The target was the pentacotripeptide-repeat region of a PRORP domain-containing protein from seed plants (Spermatophyta).

Target sequence: MEFYTTLVQGAMIGYTPDGMEIAQDTLQKMTARGWFLNPRIGSELLTAASGETFGGFTTANYIWDTLQSRGIVPMSSAVEAYYKGLKERDIPENDPRLSQVTRVVNNLQRRFASGRPM

Starting minibinder sequence: SSFIELLNMSDEEAEEKLEELKENLSDKKYLYDPIKSGNNEELFEALEKAAKEGITESDVYYIMKLLILGKKLGKISQRIVDGILKIINKYL

Co-folded model of the target and the binder:
């Protein structure tokens, strides 16, 4: 149960192709067993996966899709990390995933706006 | 996370933490020496023994810390870390 999340976290640290593949395989095992990512753990995993710069971003996308499919809203810092990583991949402005993530970012910013000037 | 904190340690802090982890391994303390020495054959043999005995959540947590520090200190390579993680994943 929790050692699955520990294995996912550790496997991603090097951002190697093998490490990211292990992370995704472990996540798929968790999903197949019906285990839910709570918002805190889901946010930590999404943030970590979003640090991948040279891979296909498939693990980050998988975590995102899993959270969305279950109606789990990640912490705003994790959403921002995912959004930044997604934008760095030069995807089209009208891409459905980018549009979806942008809407989540805007909703979180509106909901949690500090109101303080920068 | 606690794993990211390990990556940010100085080498001196990492060596001290590595020594502390030996006590956290409980009945899997035999994993410590192969990582400290960088003896890959002994490490894989020790991991297979641990898998046969049963790897707990606590074991995975401390093994992961041990691997991160061992790699950081140049005692084992990332390829060895990935190989060990593949074995752990296989026994989930």
């Amino acid at each position: 149960m929790e050692f699955y999340t520990t294995l996912v976290q550790g496997a991603m640290i090097g951002y190697t192709p093998d490490g990211m593949e292990i992370a995704q395989d472990t996540l798929q095992k968790m999903t197949a067993r019906g285990w839910f990512l709570n918002p805190r753990i889901g946010s930590e995993l999404l943030t970590a996966a979003s640090g991948e710069t040279f891979g296909g971003f498939t693990t980050a996308n998988y975590i995102w899709d899993t959270l969305q499919s279950r109606g789990i809203v990640p912490m705003s810092s994790a959403v921002e990390a995912y959004y930044k990583g997604l934008k760095e991949r030069d995807i089209p402005e009208n891409d459905p995933r980018l549009s979806q993530v942008t809407r989540v970012v805007n909703n979180l910013q509106r909901r949690f706006a500090s109101g303080r000037p920068m | 996370s606690s794993f990211i904190e390990l990556l940010n340690m100085s080498d001196e802090e990492a060596e001290e933490k590595l020594e502390e982890l030996k006590e956290n391994l409980s009945d899997k303390k035999y994993l410590y020496d192969p990582i400290k020495s960088g003896n890959n054959e002994e490490l894989f043999e020790a991991l297979e023994k641990a898998a046969k005995e049963g790897i707990t959540e606590s074991d995975v947590y401390y093994i992961m810390k041990l691997l991160i520090l061992g790699k950081k200190l140049g005692k084992i390579s990332q390829r060895i870390v990935d190989g060990i993680l593949k074995i752990i994943n296989k026994y989930l």

All structures, and all gains, losses and ties described here, were computed rather than measured.

## Round 1: Met64Val

Met64, in the binder's fifth helix, lay against target Leu7 and Gly10. With valine in its place, predicted binding was much stronger, and this design became the reference, the best so far and the basis for further substitutions. Val64 touched target Thr6 instead, and binder Glu57 gained a hydrogen bond to the backbone of target Glu2. Replacing a long, flexible side chain with a compact one may have let the helices settle together more comfortably.

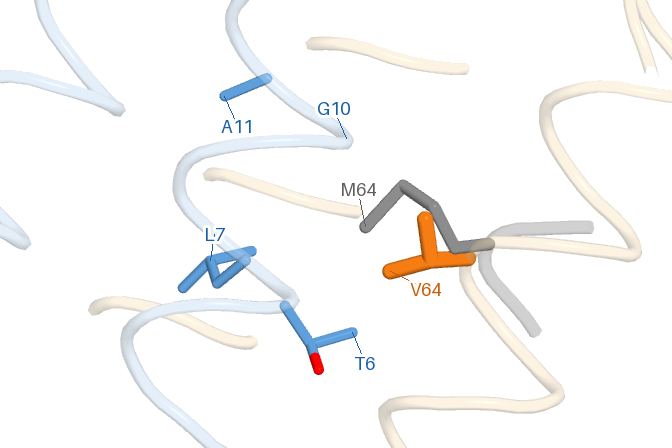
Met64Val near target Thr6, Leu7, Gly10 and Ala11, with the old side chain in gray, the new one in orange and target residues in blue. Only one of the repeated predictions is pictured each time, with dashes for its possible hydrogen bonds; only those that persist from model to model count as bonds in the text.

## Round 2: Ile55Val

Ile55 sat in a binder loop and only grazed target Phe3. Shortening it to valine was predicted to be strongly deleterious, so isoleucine stayed. The variant could not be placed reliably on the target. Such a faint contact hardly explains the loss; the extra carbon may have helped support the binder's own loop.

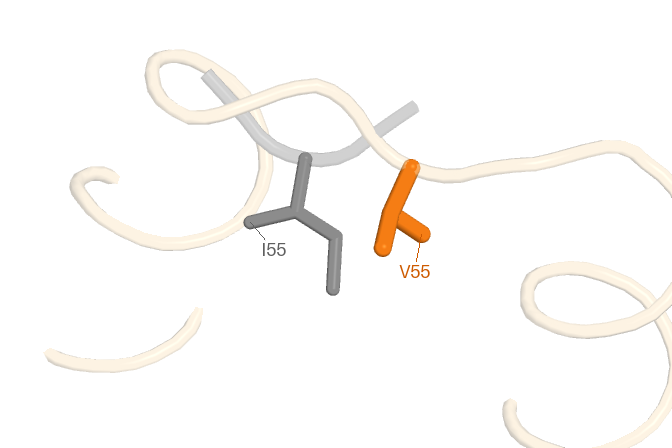
Ile55Val, with no target residue near enough to be drawn.

## Round 3: Leu7Gln

Binder Leu7, in the first helix, rested on target Ile13. Glutamine left predicted binding essentially unchanged and was not adopted. Gln7 still touched Ile13, and binder Phe3 now reached that residue too. The methylene groups of glutamine could apparently supply enough nonpolar contact despite its polar tip.

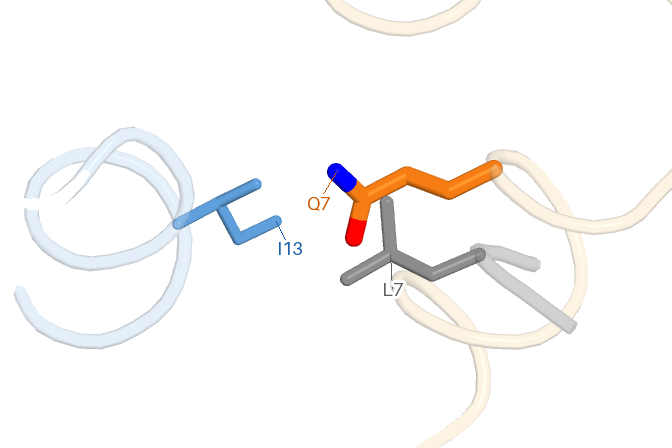
Leu7Gln beside target Ile13.

## Round 4: Leu85Ile

In the binder's sixth helix, Leu85 contacted target Leu7 and Ala11. Predicted binding was far weaker with isoleucine, and the reference was retained. No dependable bound arrangement emerged. The two residues are isomers, so shape was the likely issue: isoleucine branches at the beta carbon, next to the backbone, where its bulk may have fitted poorly.

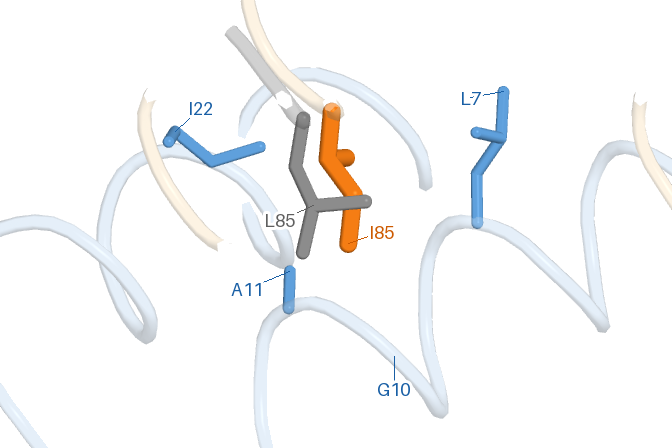
Leu85Ile with target Leu7, Gly10, Ala11 and Ile22.

## Round 5: Lys86Arg

The neighboring binder residue, Lys86, leaned on target Ile22 in the reference. Arginine was predicted to be beneficial and was carried forward. It kept that contact and formed a salt bridge with target Glu21, while binder Leu85 also came to touch Ile22. Both side chains are positive, but arginine's longer reach and broad guanidinium group probably suited this acidic stretch of the target better.

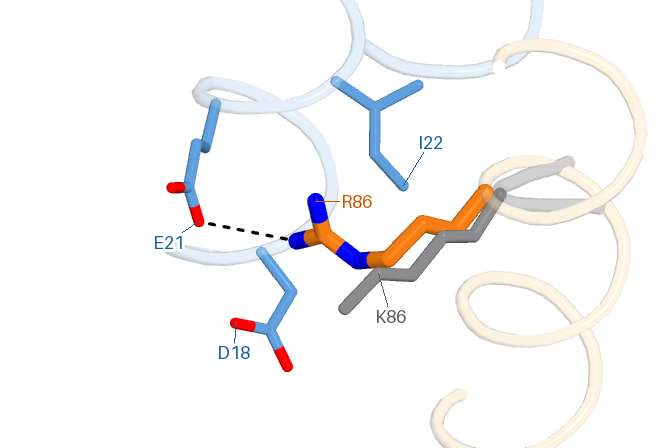
Lys86Arg with target Asp18, Glu21 and Ile22.

## Round 6: Ile55Leu

Binder Ile55, which now rested against target Phe3, was exchanged for leucine. The substitution was predicted to be neutral, and the reference stood. Leu55 made only glancing contact with Phe3. Since leucine was tolerated and valine was not, side-chain volume seemed to matter more in this loop than branching or close contact with the target.

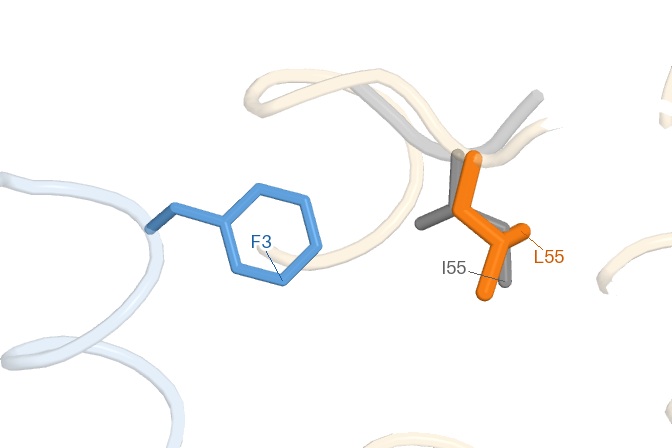
Ile55Leu beside target Phe3.

## Round 7: Leu7Glu

Glutamate replaced binder Leu7, which still lay against target Ile13. Predicted binding was weaker, so leucine remained. Glu7 preserved the contact with Ile13. Glutamine, of almost the same shape, had been tolerated, which pointed to the charge: a carboxylate is costly to shield from water beside a hydrophobic side chain.

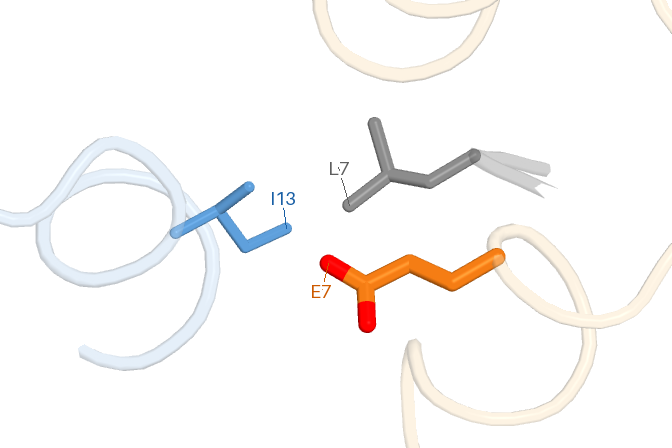
Leu7Glu beside target Ile13.

## Round 8: Leu47Ala

Leu47, in the binder's fourth helix, had no consistent contact with the target. Trimming it to alanine gave stronger predicted binding, and the variant became the reference. Ala47 made no consistent contact either, so the interface offered no explanation. An indirect effect on how the binder's helices packed together was one possibility.

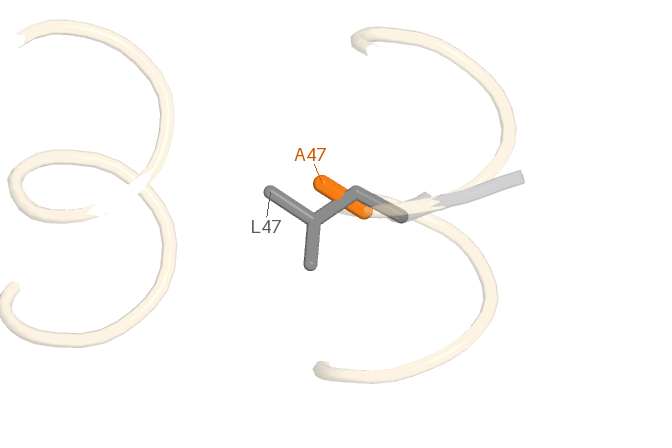
Leu47Ala, with no target residue within drawing range.

## Round 9: Phe3Leu

Binder Phe3, in the first helix, spread across target Thr6, Gln9, Gly10 and Ile13. Leucine here was predicted to be deleterious and was discarded. Leu3 reached only Gln9; elsewhere, binder Val64 gained contact with target Thr6, and binder Glu57 lost contact with target Glu2. Glycine leaves a shallow hollow on a helix, and a flat aromatic ring probably covered the surface around Gly10 better than leucine could.

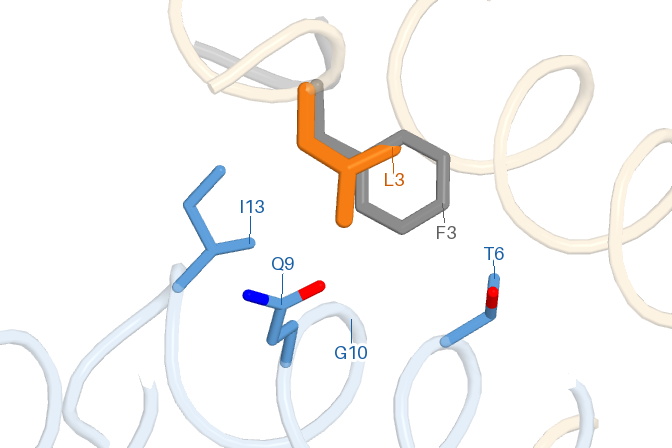
Phe3Leu with target Thr6, Gln9, Gly10 and Ile13.

## Round 10: Ile68Val

Ile68, in the binder's fifth helix, just brushed target Ile13. Valine made predicted binding much weaker, and isoleucine was kept. Yet Val68 made a fuller contact with Ile13, so the contacts did not account for the result. The larger isoleucine may have been needed to fill space within the binder and hold its binding face in shape.

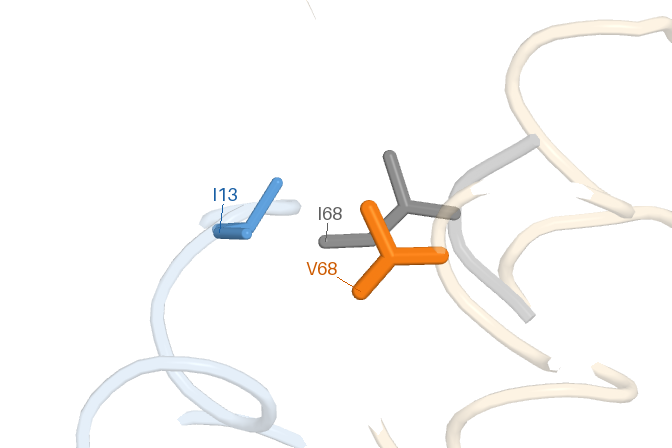
Ile68Val beside target Ile13.

## Round 11: Leu85Ile

Isoleucine was tried again at binder position 85, now in a reference carrying Arg86 and Ala47, where leucine still touched target Leu7 and Ala11. The substitution was predicted to be strongly deleterious and was dropped. Once more, the model found no convincing placement on the target. The same result in both backgrounds supported a local problem with side-chain shape.

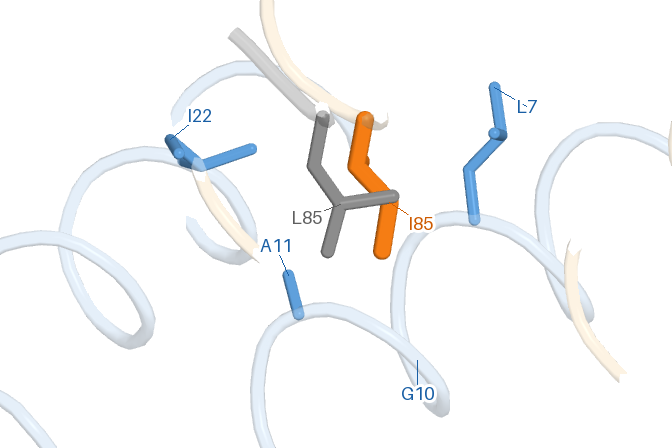
Leu85Ile in the updated reference, with target Leu7, Gly10, Ala11 and Ile22.

## Round 12: Leu85Glu

Binder Leu85, seated on target Leu7 and Ala11, was next changed to glutamate. Predicted binding was far weaker, leaving the reference as it was. Glu85 touched Leu7 but no longer Ala11. Glutamate lacks beta branching, so its difficulty was probably different from isoleucine's: it brought a negative charge to a nonpolar patch with no evident partner to offset it.

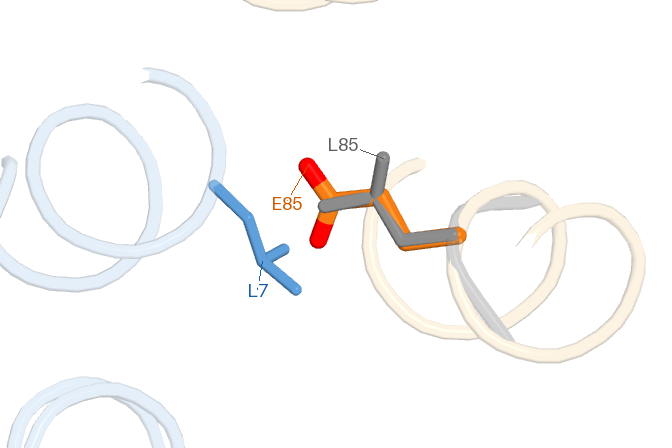
Leu85Glu beside target Leu7, with the old binder superimposed on the new pose.

## Round 13: Arg86Lys

In the current reference, binder Arg86 formed salt bridges with target Asp18 and Glu21 and lay against Ile22. Returning it to lysine was predicted to be deleterious, so arginine stayed. Lys86 held on to Ile22 but lost the salt bridges. This mirrored round 5 and suggested that the reach and geometry of the charged group mattered as well as its sign.

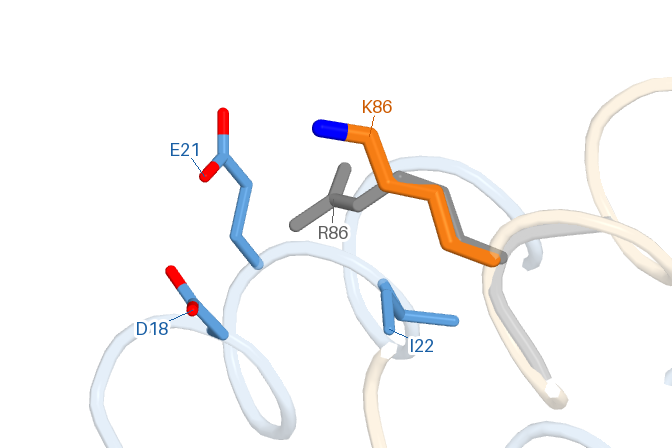
Arg86Lys with target Asp18, Glu21 and Ile22.

## Round 14: Leu85His

Histidine took the place of binder Leu85 and its contacts with target Leu7 and Ala11. The result was stronger predicted binding and a new reference. His85 touched target Gly10, Ala11 and Ile22, giving up Leu7, while binder Phe3 lost its contact with Gly10. The flat ring may have fitted well over the small glycine and alanine. Histidine also lacks isoleucine's beta branch and, unlike glutamate, can readily remain uncharged.

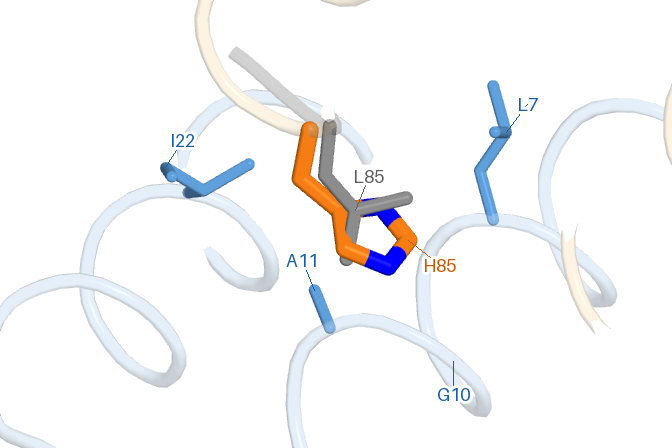
Leu85His with target Leu7, Gly10, Ala11 and Ile22.

## Round 15: Glu57Pro

Glu57, in the binder's fifth helix, touched target Phe3 and sat near the similarly charged target Glu2. Proline made no appreciable difference to predicted binding and was not taken up. Pro57 kept the Phe3 contact and removed the pairing of like charges. That repulsion may have been mild, or its relief may have been offset by proline's constraint on the backbone.

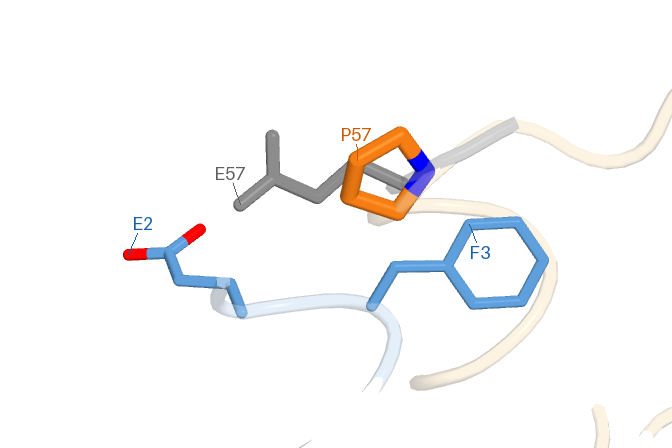
Glu57Pro with target Glu2 and Phe3.

## Round 16: Gln78Thr

Gln78, in the binder's sixth helix, lay against Thr16 in a target loop. With threonine, predicted binding was weaker, and glutamine was retained. Thr78 scarcely reached Thr16, and binder Ile55 lost contact with target Phe3. The shorter side chain probably could not span the gap, and the distant change hinted at a small shift of the whole binder.

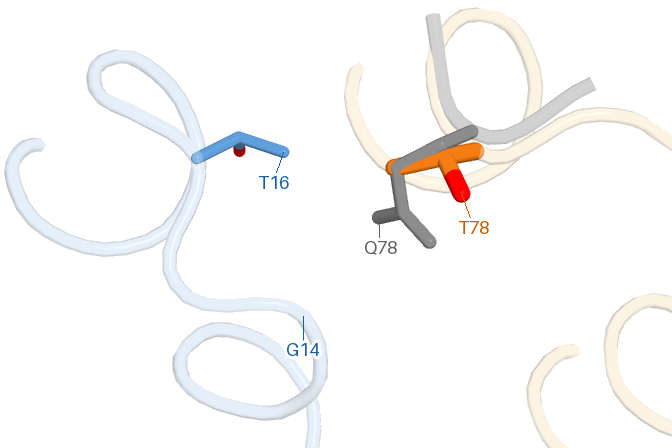
Gln78Thr with target Gly14 and Thr16.

## Round 17: Ile68Pro

Binder Ile68, now resting on target Ile13, was replaced by proline. This was predicted to be strongly deleterious, and the reference was kept. Pro68 had no persistent target contact. Binder His85 lost target Ala11 and binder Leu92 lost target Lys29, while binder Phe3 gained target Gly10 and binder Val64 gained target Leu7. Like valine, proline offers less bulk than isoleucine. It also cannot donate a backbone hydrogen bond, so it may have distorted the helix and shifted the interface.

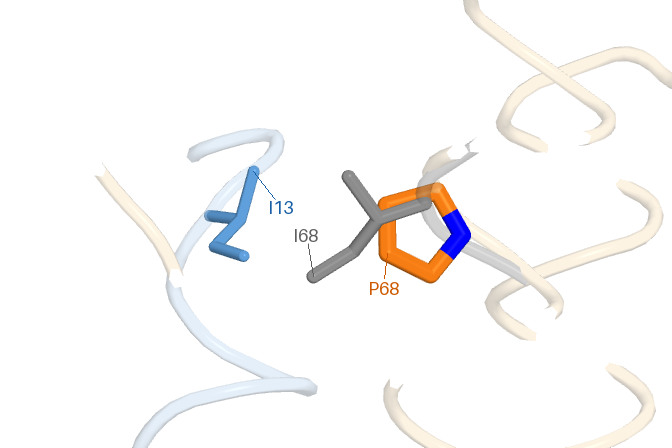
Ile68Pro beside target Ile13.

## What the predictions favored

The best design overall came from round 14 and carried Leu47Ala + Met64Val + Leu85His + Lys86Arg. Its predicted binding was much stronger than that of the starting design, and its interface was modelled with confidence.

Final sequence: SSFIELLNMSDEEAEEKLEELKENLSDKKYLYDPIKSGNNEELFEAAEKAAKEGITESDVYYIVKLLILGKKLGKISQRIVDGIHRIINKYL

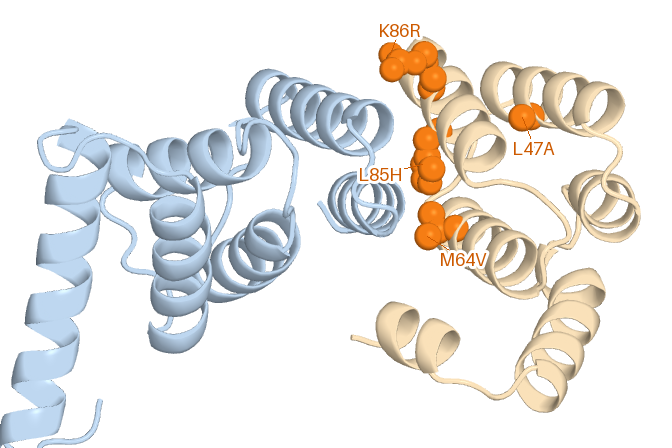
The whole final complex, with the target in pale blue, the binder in pale orange and side chains that differ from the start as orange spheres.

The predictions favored close, largely nonpolar coverage of the target's helical face from Phe3 to Ile13. On the binder, that meant an aromatic ring at position 3 over target Thr6, Gln9 and Ile13, a compact valine at 64 against target Thr6, and histidine at 85 over target Gly10, Ala11 and Ile22. Isoleucine was preferred at binder position 68, and isoleucine or leucine at 55. Alanine was favored over leucine at 47, for reasons the contacts did not reveal.

Beside this face, the predictions favored arginine at binder position 86 to pair with target Asp18 and Glu21, and the reach of glutamine at 78 toward target Thr16. Several binder residues contributed without being varied. Val60 and Ile88 touched target Leu7, Asp82 hydrogen-bonded to target Thr16, and Asn89 to target Thr26 and Lys29. Leu92 touched target Phe3, Leu7 and Lys29 and made a backbone hydrogen bond with Arg33.

The changes to avoid in the binder, by these predictions, were negative charge at 7 or 85, beta-branched isoleucine at 85, proline at 68, and smaller side chains at 3, 55, 68, 78 or 86. Glutamine at 7 and proline at 57 were tolerated, but the predictions favored leaving enough bulk at 55 and 68, even where those residues only brushed the target.